User: The target is a tetratricopeptide repeat protein from Nostoc.

Target sequence: MAIRLTDTPKVPTLTAEDFFNQGLDKQKKGDLQGAITAYTEAIRLNPNFAPAYYNRGVVRTELGDKKGAITDLQQAADIFKQQGKIEDYQKALEIINQLQK

Starting nanobody, numbered sequentially along the chain: QVQLQESGGGLVQAGESLRLSCAASGGTLAINKMGWFRQAPGKEREFVASINWNGGSTYAMDFVKGRFTISRDNSKNTLYLQMNSLKPEDTAVYYCAAELLPLYDPSGEPHVRWGQGTQVTVSS

Co-folded model of the target and the binder:
């Protein structure tokens, strides 16, 4: 009787926070496309994860994607405000205002 | 990604002047502040001067006040450091730095990009 490899314990699944931390690390190292990908996966796993929208907006600003950056930052701002995170909300609005000038 | 390229370094005599340039490219919308640092042989990198990217307000360390002037040319995305009355103690590698828009980062570390540096040597 052969035991199949599929009977081994499964590897733990990465969380939205895990992908966010990967994105943050990539962004700090200047891997902007890798950061976009990681933040996008974090958002797919948790569509209310405001930090991922916020940082993806910042990456998009560095990539010159002004419209995409504003969209992401507005989403982050809305979620931060709903969560009562007023300081983070204000930071997002400040960047949006600067990009719209 | 933001890329920074310094130029204008070289060998000069004490009392002479140099102008350093730093050309920024690749995502300059994300730049919040720019500045100059220097590192002399055997010493740690030290801050020299900075300028807010949009407002133009400047700050310079006391050891260079009156001698060094930081400025920018918006049309060229270029940062300058005019260095007058140079002294042998100003000998160092000069680095351009760009502080980018803040990240959501629990560590609180600033988000900075560095140039490769340009050598300034001041002989007595």
């Amino acid at each position: 009787m052969a035991i199949r490899l599929t009977d081994t314990p499964k590897v733990p699944t990465l969380t939205a926070e895990d992908f966010f931390n990967q994105g943050l690390d990539k962004q700090k190292k200047g891997d902007l496309q890798g950061a976009i990908t990681a933040y996008t996966e974090a958002i797919r796993l948790n569509p209310n994860f405001a930090p991922a929208y916020y940082n993806r907006g910042v990456v998009r600003t560095e990539l010159g994607d002004k419209k995409g950056a504003i969209t992401d930052l507005q989403q982050a701002a809305d979620i931060f405000k709903q969560q009562g995170k007023i300081e983070d909300y204000q930071k997002a609005l400040e960047i949006i205002n600067q990009l719209q000038k | 990604q933001v890329q920074l390229q310094e130029s204008g370094g070289g060998l000069v005599q004490a009392g002479e002047s140099l102008r350093l340039s730093c050309a920024a490219s690749g995502g300059t919308l994300a730049i919040n502040k720019m500045g100059w640092f220097r590192q002399a042989p055997g010493k740690e990198r030290e801050f020299v001067a900075s300028i807010n990217w949009n407002g133009g307000s400047t700050y310079a360390m006391d050891f260079v006040k009156g001698r060094f002037t930081i400025s920018r040319d918006n049309s060229k995305n270029t940062l300058y450091l005019q260095m007058n009355s140079l002294k042998p103690e100003d000998t160092a590698v000069y680095y351009c730095a760009a502080e980018l828009l803040p990240l959501y980062d629990p560590s609180g570390e600033p988000h900075v990009r560095w140039g490769q540096g340009t050598q300034v040597t001041v002989s007595s």

None of these binders has been made or assayed; their structures and binding effects are all predictions.

What happens with phenylalanine in place of Leu100 and glutamate in place of Tyr104, both in the binder's CDR3?

Reply: The pair gives a large predicted loss. In the starting design, Leu100 only grazes target Glu62, while Tyr104 lies against target Pro51, Tyr54, Phe80 and Asp88, its backbone hydrogen-bonded to Asn55. The variant cannot be placed reliably. A carboxylate plausibly suits this mostly nonpolar patch poorly, especially beside an aspartate, but either substitution could be responsible. The starting design remains the parent.

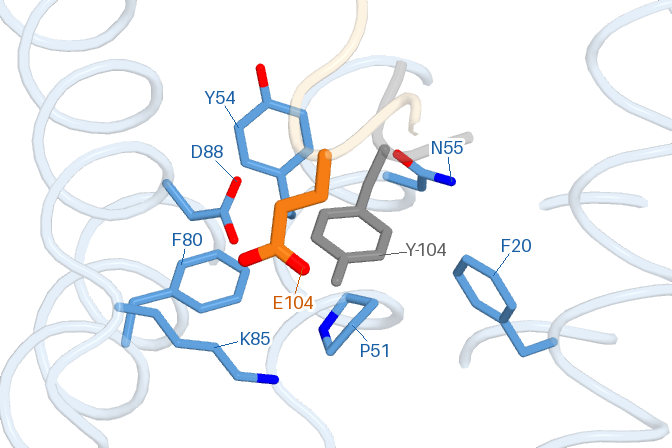
Glutamate (orange) in place of Tyr104 (gray), overlaid on the parent's pose, with target residues including Tyr54, Phe80 and Asp88 in blue. Dashes in these pictures mark polar contacts in a single prediction; a bond that most other predictions lack is treated as absent in the text.

User: What about phenylalanine in place of Leu103, also in CDR3?

Reply: The calculation disfavors it. Leu103 nestles among target Leu24, Gln27, Asn55 and Val58. The ring gives up Asn55 and meets Lys28 instead, suggesting that it sits differently in a space better shaped for leucine.

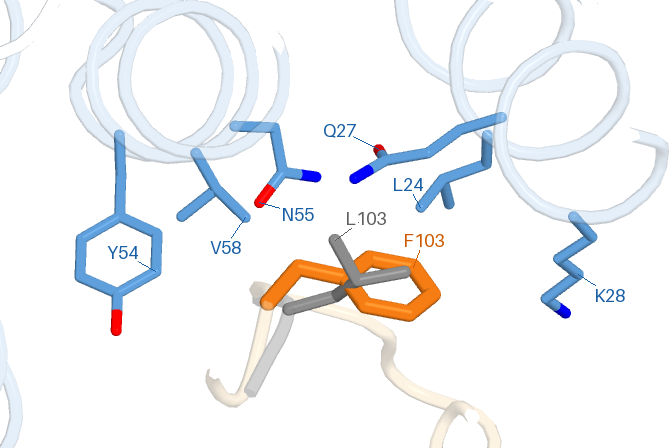
Phenylalanine in place of Leu103, with target Leu24, Gln27, Lys28, Asn55 and Val58.

User: And aspartate in place of Pro102 with serine in place of Asp105, in the same loop?

Reply: Together they are predicted to be harmful. Pro102's backbone hydrogen bond to target Tyr54 disappears. Asp105 rests against target Leu24 and forms a salt bridge with Lys28, whereas the short, neutral serine merely brushes Leu24. Binder Val2 also loses its backbone hydrogen bond to target Glu62. Any of these losses could contribute.

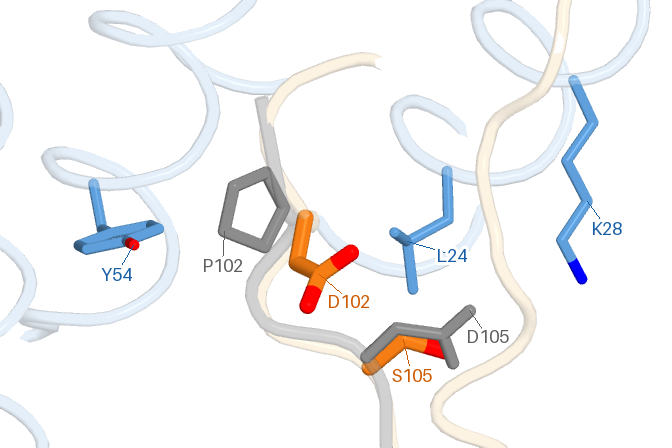
Aspartate in place of Pro102 and serine in place of Asp105, with target Leu24, Lys28 and Tyr54.

User: How does methionine in place of Pro106 in CDR3 fare?

Reply: It is strongly disfavored by the calculation. Pro106 only skims target Leu24, and methionine finds no lasting contact. Elsewhere, binder Pro102 loses its hydrogen bond to target Tyr54, and binder Val2 its packing against target Glu62. Proline restricts the backbone, so its role here may be to shape the loop.

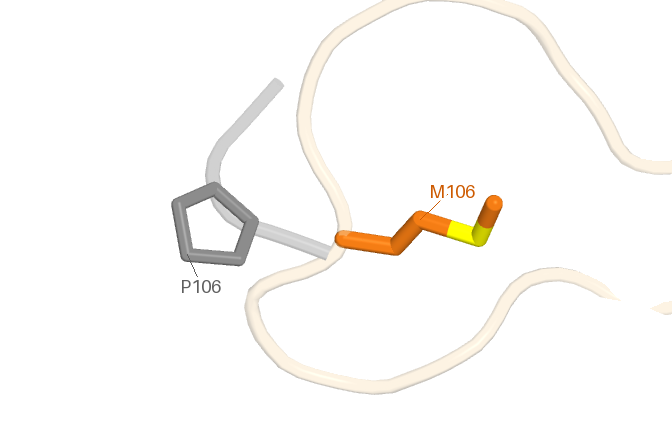
Methionine in place of Pro106, with the parent overlaid on the variant's pose.

User: What about leucine in place of Pro102 with threonine in place of Pro106?

Reply: The predicted loss is large. In the parent, these prolines supply the backbone hydrogen bond to target Tyr54 and a light touch on Leu24. The variant has no dependable modelled placement, so its contacts are unknown. Removing both rings may leave CDR3 too flexible.

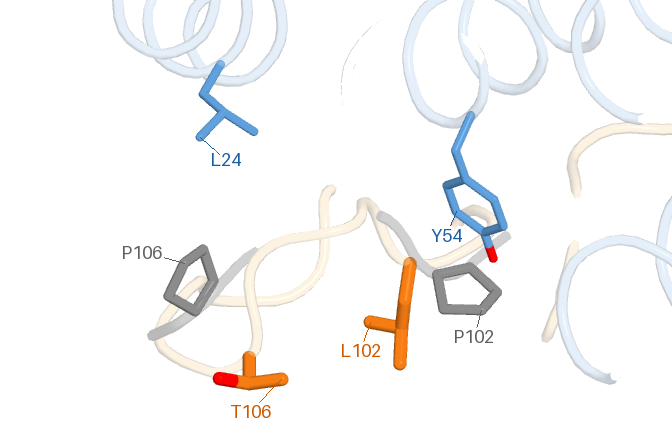
Leucine in place of Pro102 and threonine in place of Pro106, with target Leu24 and Tyr54.

User: And phenylalanine in place of Leu101 in CDR3?

Reply: This is a predicted gain, and the variant becomes the parent. Leu101 contacts target Thr61 and Ile95; phenylalanine keeps these and extends to Gln98 and Leu99. Binder Leu29 also settles against target Thr61, Gly64 and Lys66, although binder Val2 loses its packing with target Glu62. The broader ring probably covers this helical surface more fully.

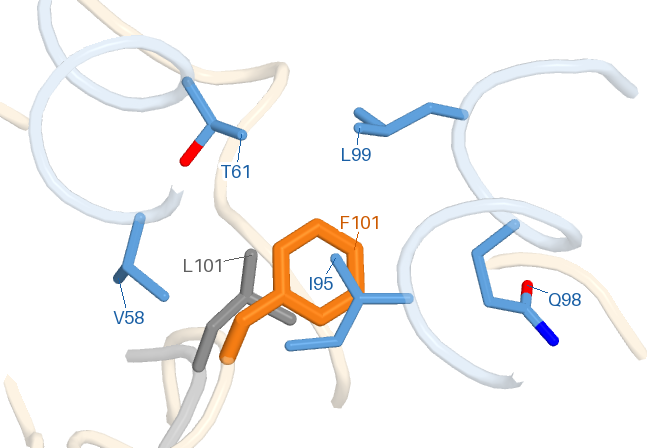
Phenylalanine in place of Leu101, with target Thr61, Ile95, Gln98 and Leu99.

User: What does alanine in place of Leu103 do?

Reply: It is predicted to be harmful. In this parent, leucine fits against target Leu24, Gln27 and Val58, while alanine's methyl group hardly reaches the surface. Binder His111 gains contact with target Gln27, but binder Glu109 loses a salt bridge to target Lys28. The site is probably left underfilled.

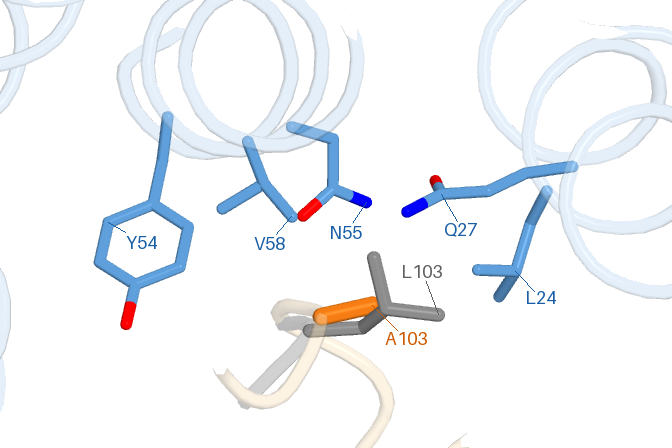
Alanine in place of Leu103, with target Leu24, Gln27 and Val58.

User: How about leucine in place of Phe101 together with leucine in place of Asp105?

Reply: That brings a large predicted loss. Position 101 gives up target Gln98 and Leu99, and Leu105, unable to form a salt bridge with target Lys28, only grazes Leu24. Binder Glu109 also loses its bridge and binder Leu29 leaves target Thr61 and Gly64, though binder His111 picks up target Gln27 and Lys28. Undoing the earlier gain and removing the charge probably both matter.

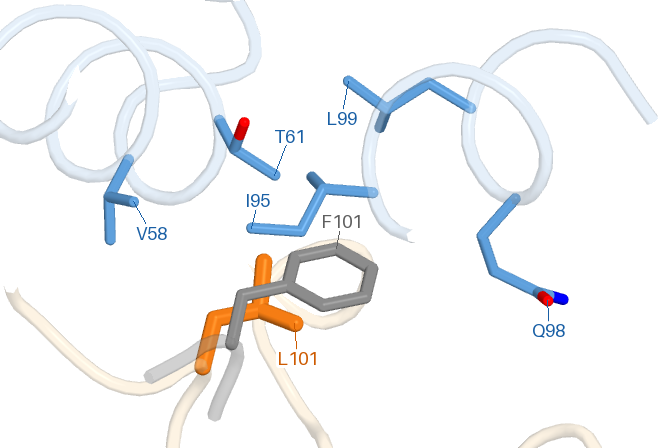
Leucine in place of Phe101, with target Thr61, Ile95, Gln98 and Leu99.

User: What about isoleucine in place of Tyr104?

Reply: It is predicted to be harmless but no improvement, so the parent keeps tyrosine. Isoleucine retains target Pro51, Tyr54 and Phe80 and the backbone hydrogen bond to Asn55, dropping Asp88. Binder Val2 regains target Glu62, while binder Leu29 leaves target Gly64. Nonpolar bulk appears sufficient here, without a ring or hydroxyl.

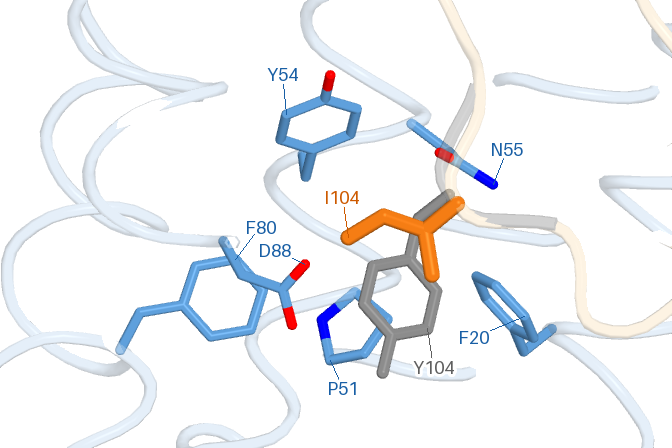
Isoleucine in place of Tyr104, with target Pro51, Tyr54, Asn55, Phe80 and Asp88.

User: And glycine in place of Pro102?

Reply: The result is a predicted loss. The backbone hydrogen bond to target Tyr54 gives way to faint contact with Tyr54 and Val58, and binder Glu109 loses its bridge to target Lys28. Glycine's freedom may let the backbone drift from its bonding position.

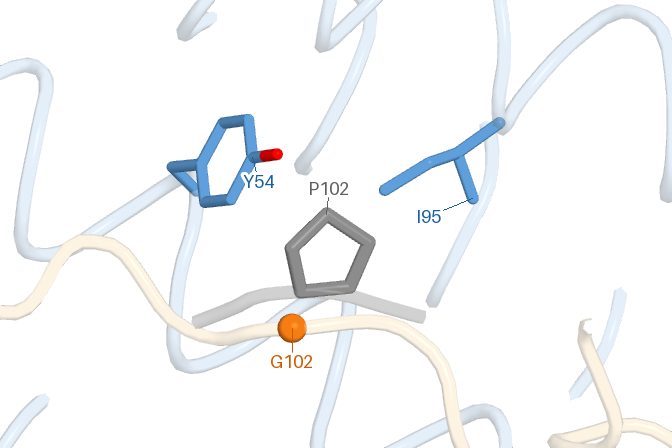
Glycine in place of Pro102, with target Tyr54 and Ile95.

User: How does methionine in place of Leu100 fare?

Reply: It is disfavored by the calculation. In this parent Leu100 leans on target Glu62, whereas methionine makes no persistent contact. The salt bridges from binder Glu109 to target Lys28 and from binder Arg113 to target Glu62 also vanish. Branched leucine may brace the loop better than a flexible chain does.

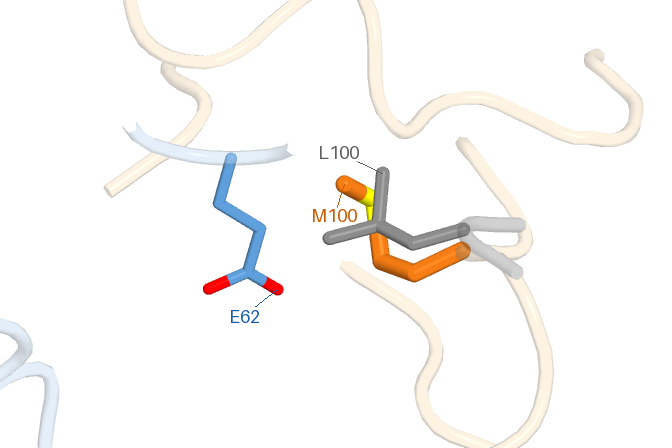
Methionine in place of Leu100, with target Glu62.

User: What about aspartate in place of Ala30, in CDR1, with methionine in place of Tyr104?

Reply: The combination is predicted to be harmful. Methionine preserves tyrosine's contacts, including the backbone hydrogen bond to target Asn55. Asp30 sits against target Thr61 and Glu62 as alanine does, but brings a negative charge next to that glutamate. Repulsion is a plausible cause, although neither substitution is examined alone.

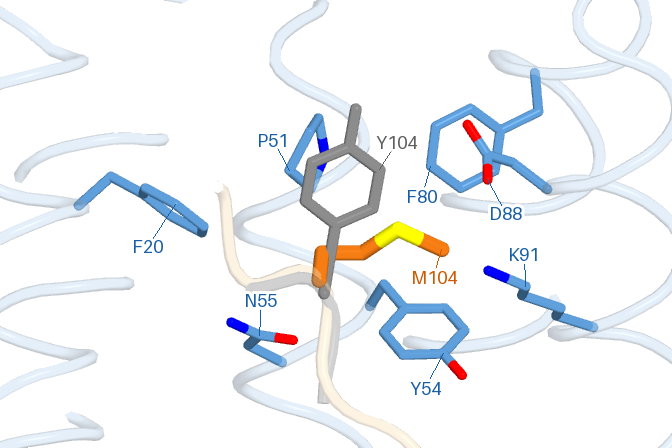
Methionine in place of Tyr104, with target Pro51, Tyr54, Asn55, Phe80 and Asp88.

User: What does phenylalanine in place of Leu103 do in the present parent?

Reply: Here the calculation strongly disfavors it. The ring keeps target Leu24 and Gln27 but trades Val58 for Lys28. Binder Phe101 comes off target Thr61, and binder Glu109 loses its salt bridge. The extra bulk seems to disturb neighboring parts of the interface.

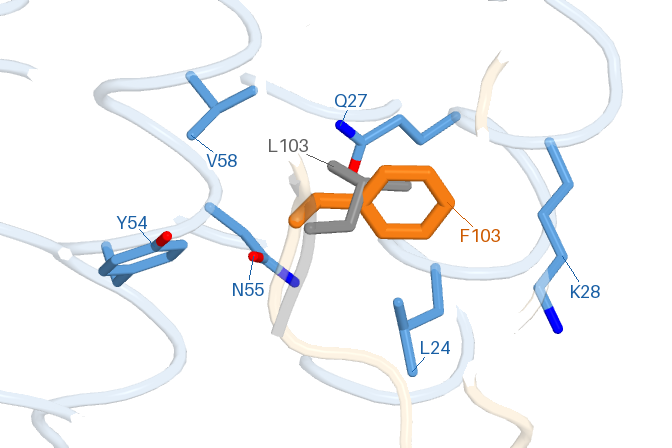
Phenylalanine in place of Leu103, with target Leu24, Gln27, Lys28 and Val58.

User: And isoleucine in place of Pro102 with glutamate in place of Ser107, both in CDR3?

Reply: A large predicted loss follows. Ile102 lacks the backbone hydrogen bond and only skims target Tyr54 and Val58. Ser107 lightly touches target Lys28, but Glu107 finds no stable partner despite its complementary charge, and binder Glu109 loses its bridge to that lysine. An altered loop shape could explain this, with either substitution contributing.

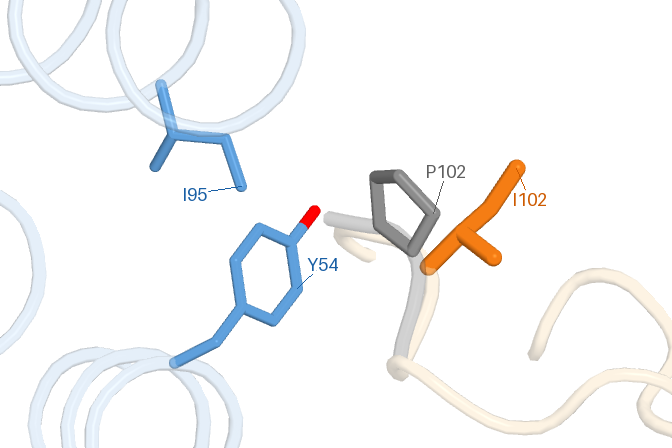
Isoleucine in place of Pro102, with target Tyr54 and Ile95.

User: What about isoleucine in place of Leu29 in CDR1?

Reply: The prediction is essentially unchanged, and leucine stays. Isoleucine keeps target Thr61, Gly64 and Lys66 while losing Leu99, suggesting that this spot accepts either branching pattern.

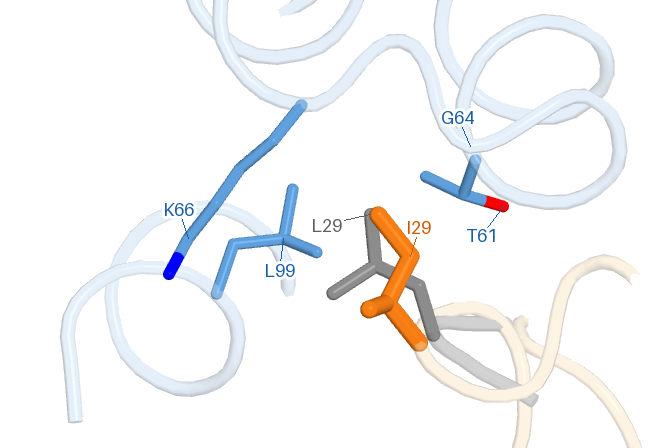
Isoleucine in place of Leu29, with target Thr61, Gly64, Lys66 and Leu99.

User: How about glutamate in place of Asn54, in CDR2, with glutamine in place of Asp105?

Reply: This variant is disfavored by the calculation. Binder Asn54 hydrogen-bonds to target Gln98, whereas glutamate only brushes target Gln98 and Lys101. Gln105 stays against target Leu24 but turns the salt bridge with Lys28 into a hydrogen bond. Both polar interactions are expected to weaken, and their shares cannot be separated.

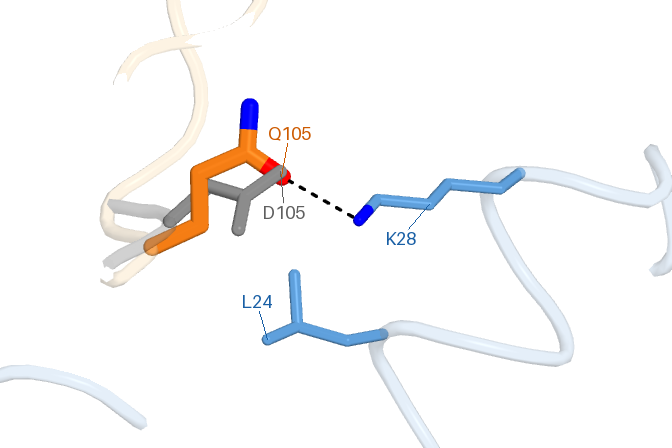
Glutamine in place of Asp105, with target Leu24 and Lys28.

User: And glutamine in place of Pro102 with tryptophan in place of Glu109, both in CDR3?

Reply: The pair is predicted to be helpful, and this variant becomes the parent. Gln102 loses the backbone hydrogen bond and only grazes target Tyr54 and Val58. Trp109 replaces the salt bridge to target Lys28 with packing against that lysine, whose long aliphatic stem can suit an indole ring. Binder His111 now rests against target Glu62 and hydrogen-bonds to it. These new contacts may outweigh the lost ones, but neither substitution can take the credit alone.

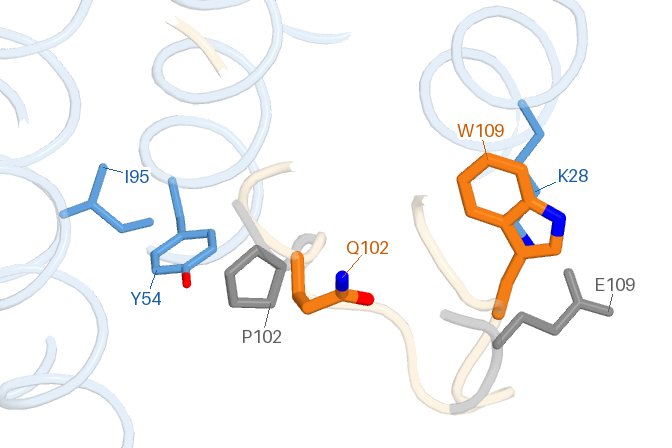
Glutamine in place of Pro102 and tryptophan in place of Glu109, with target Lys28, Tyr54 and Ile95.

User: Which design comes out best overall?

Reply: That variant does, with a predicted gain over the start and a confidently modelled interface. It carries phenylalanine in place of Leu101, glutamine in place of Pro102 and tryptophan in place of Glu109.

Its sequence: QVQLQESGGGLVQAGESLRLSCAASGGTLAINKMGWFRQAPGKEREFVASINWNGGSTYAMDFVKGRFTISRDNSKNTLYLQMNSLKPEDTAVYYCAAELFQLYDPSGWPHVRWGQGTQVTVSS

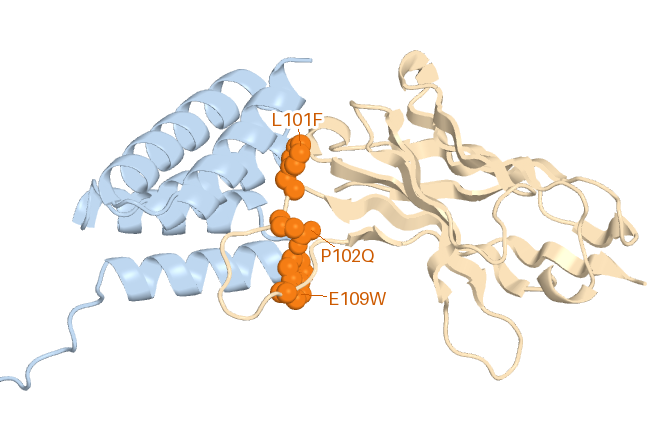
The final complex, with the target pale blue, the binder pale orange and the substituted side chains Phe101, Gln102 and Trp109 as orange spheres.

User: What does this target want from a binder?

Reply: The predictions favor a CDR3 that lays nonpolar side chains across the target's helices. At binder position 101, phenylalanine is preferred to leucine, reaching target Val58, Thr61, Ile95 and Gln98 in the final model. Position 103 favors leucine, with alanine apparently too small and phenylalanine too bulky. Position 104 accepts tyrosine or isoleucine against target Pro51, Tyr54 and Phe80, and CDR1 position 29 accepts leucine or isoleucine.

Around this core, the favored design meets target Lys28 with binder Asp105, Ser107 and Trp109, target Glu62 with binder His111 and Arg113, and target Gln98 with binder Asn54. The predictions also favor keeping binder Leu100 and Pro106, possibly as loop supports. Replacing Pro102 is risky, coming out ahead only as glutamine alongside Trp109. Variants that remove the charge at binder position 105, or add an acid at 30, 54, 102, 104 or 107, are all disfavored, though that evidence comes entirely from paired substitutions.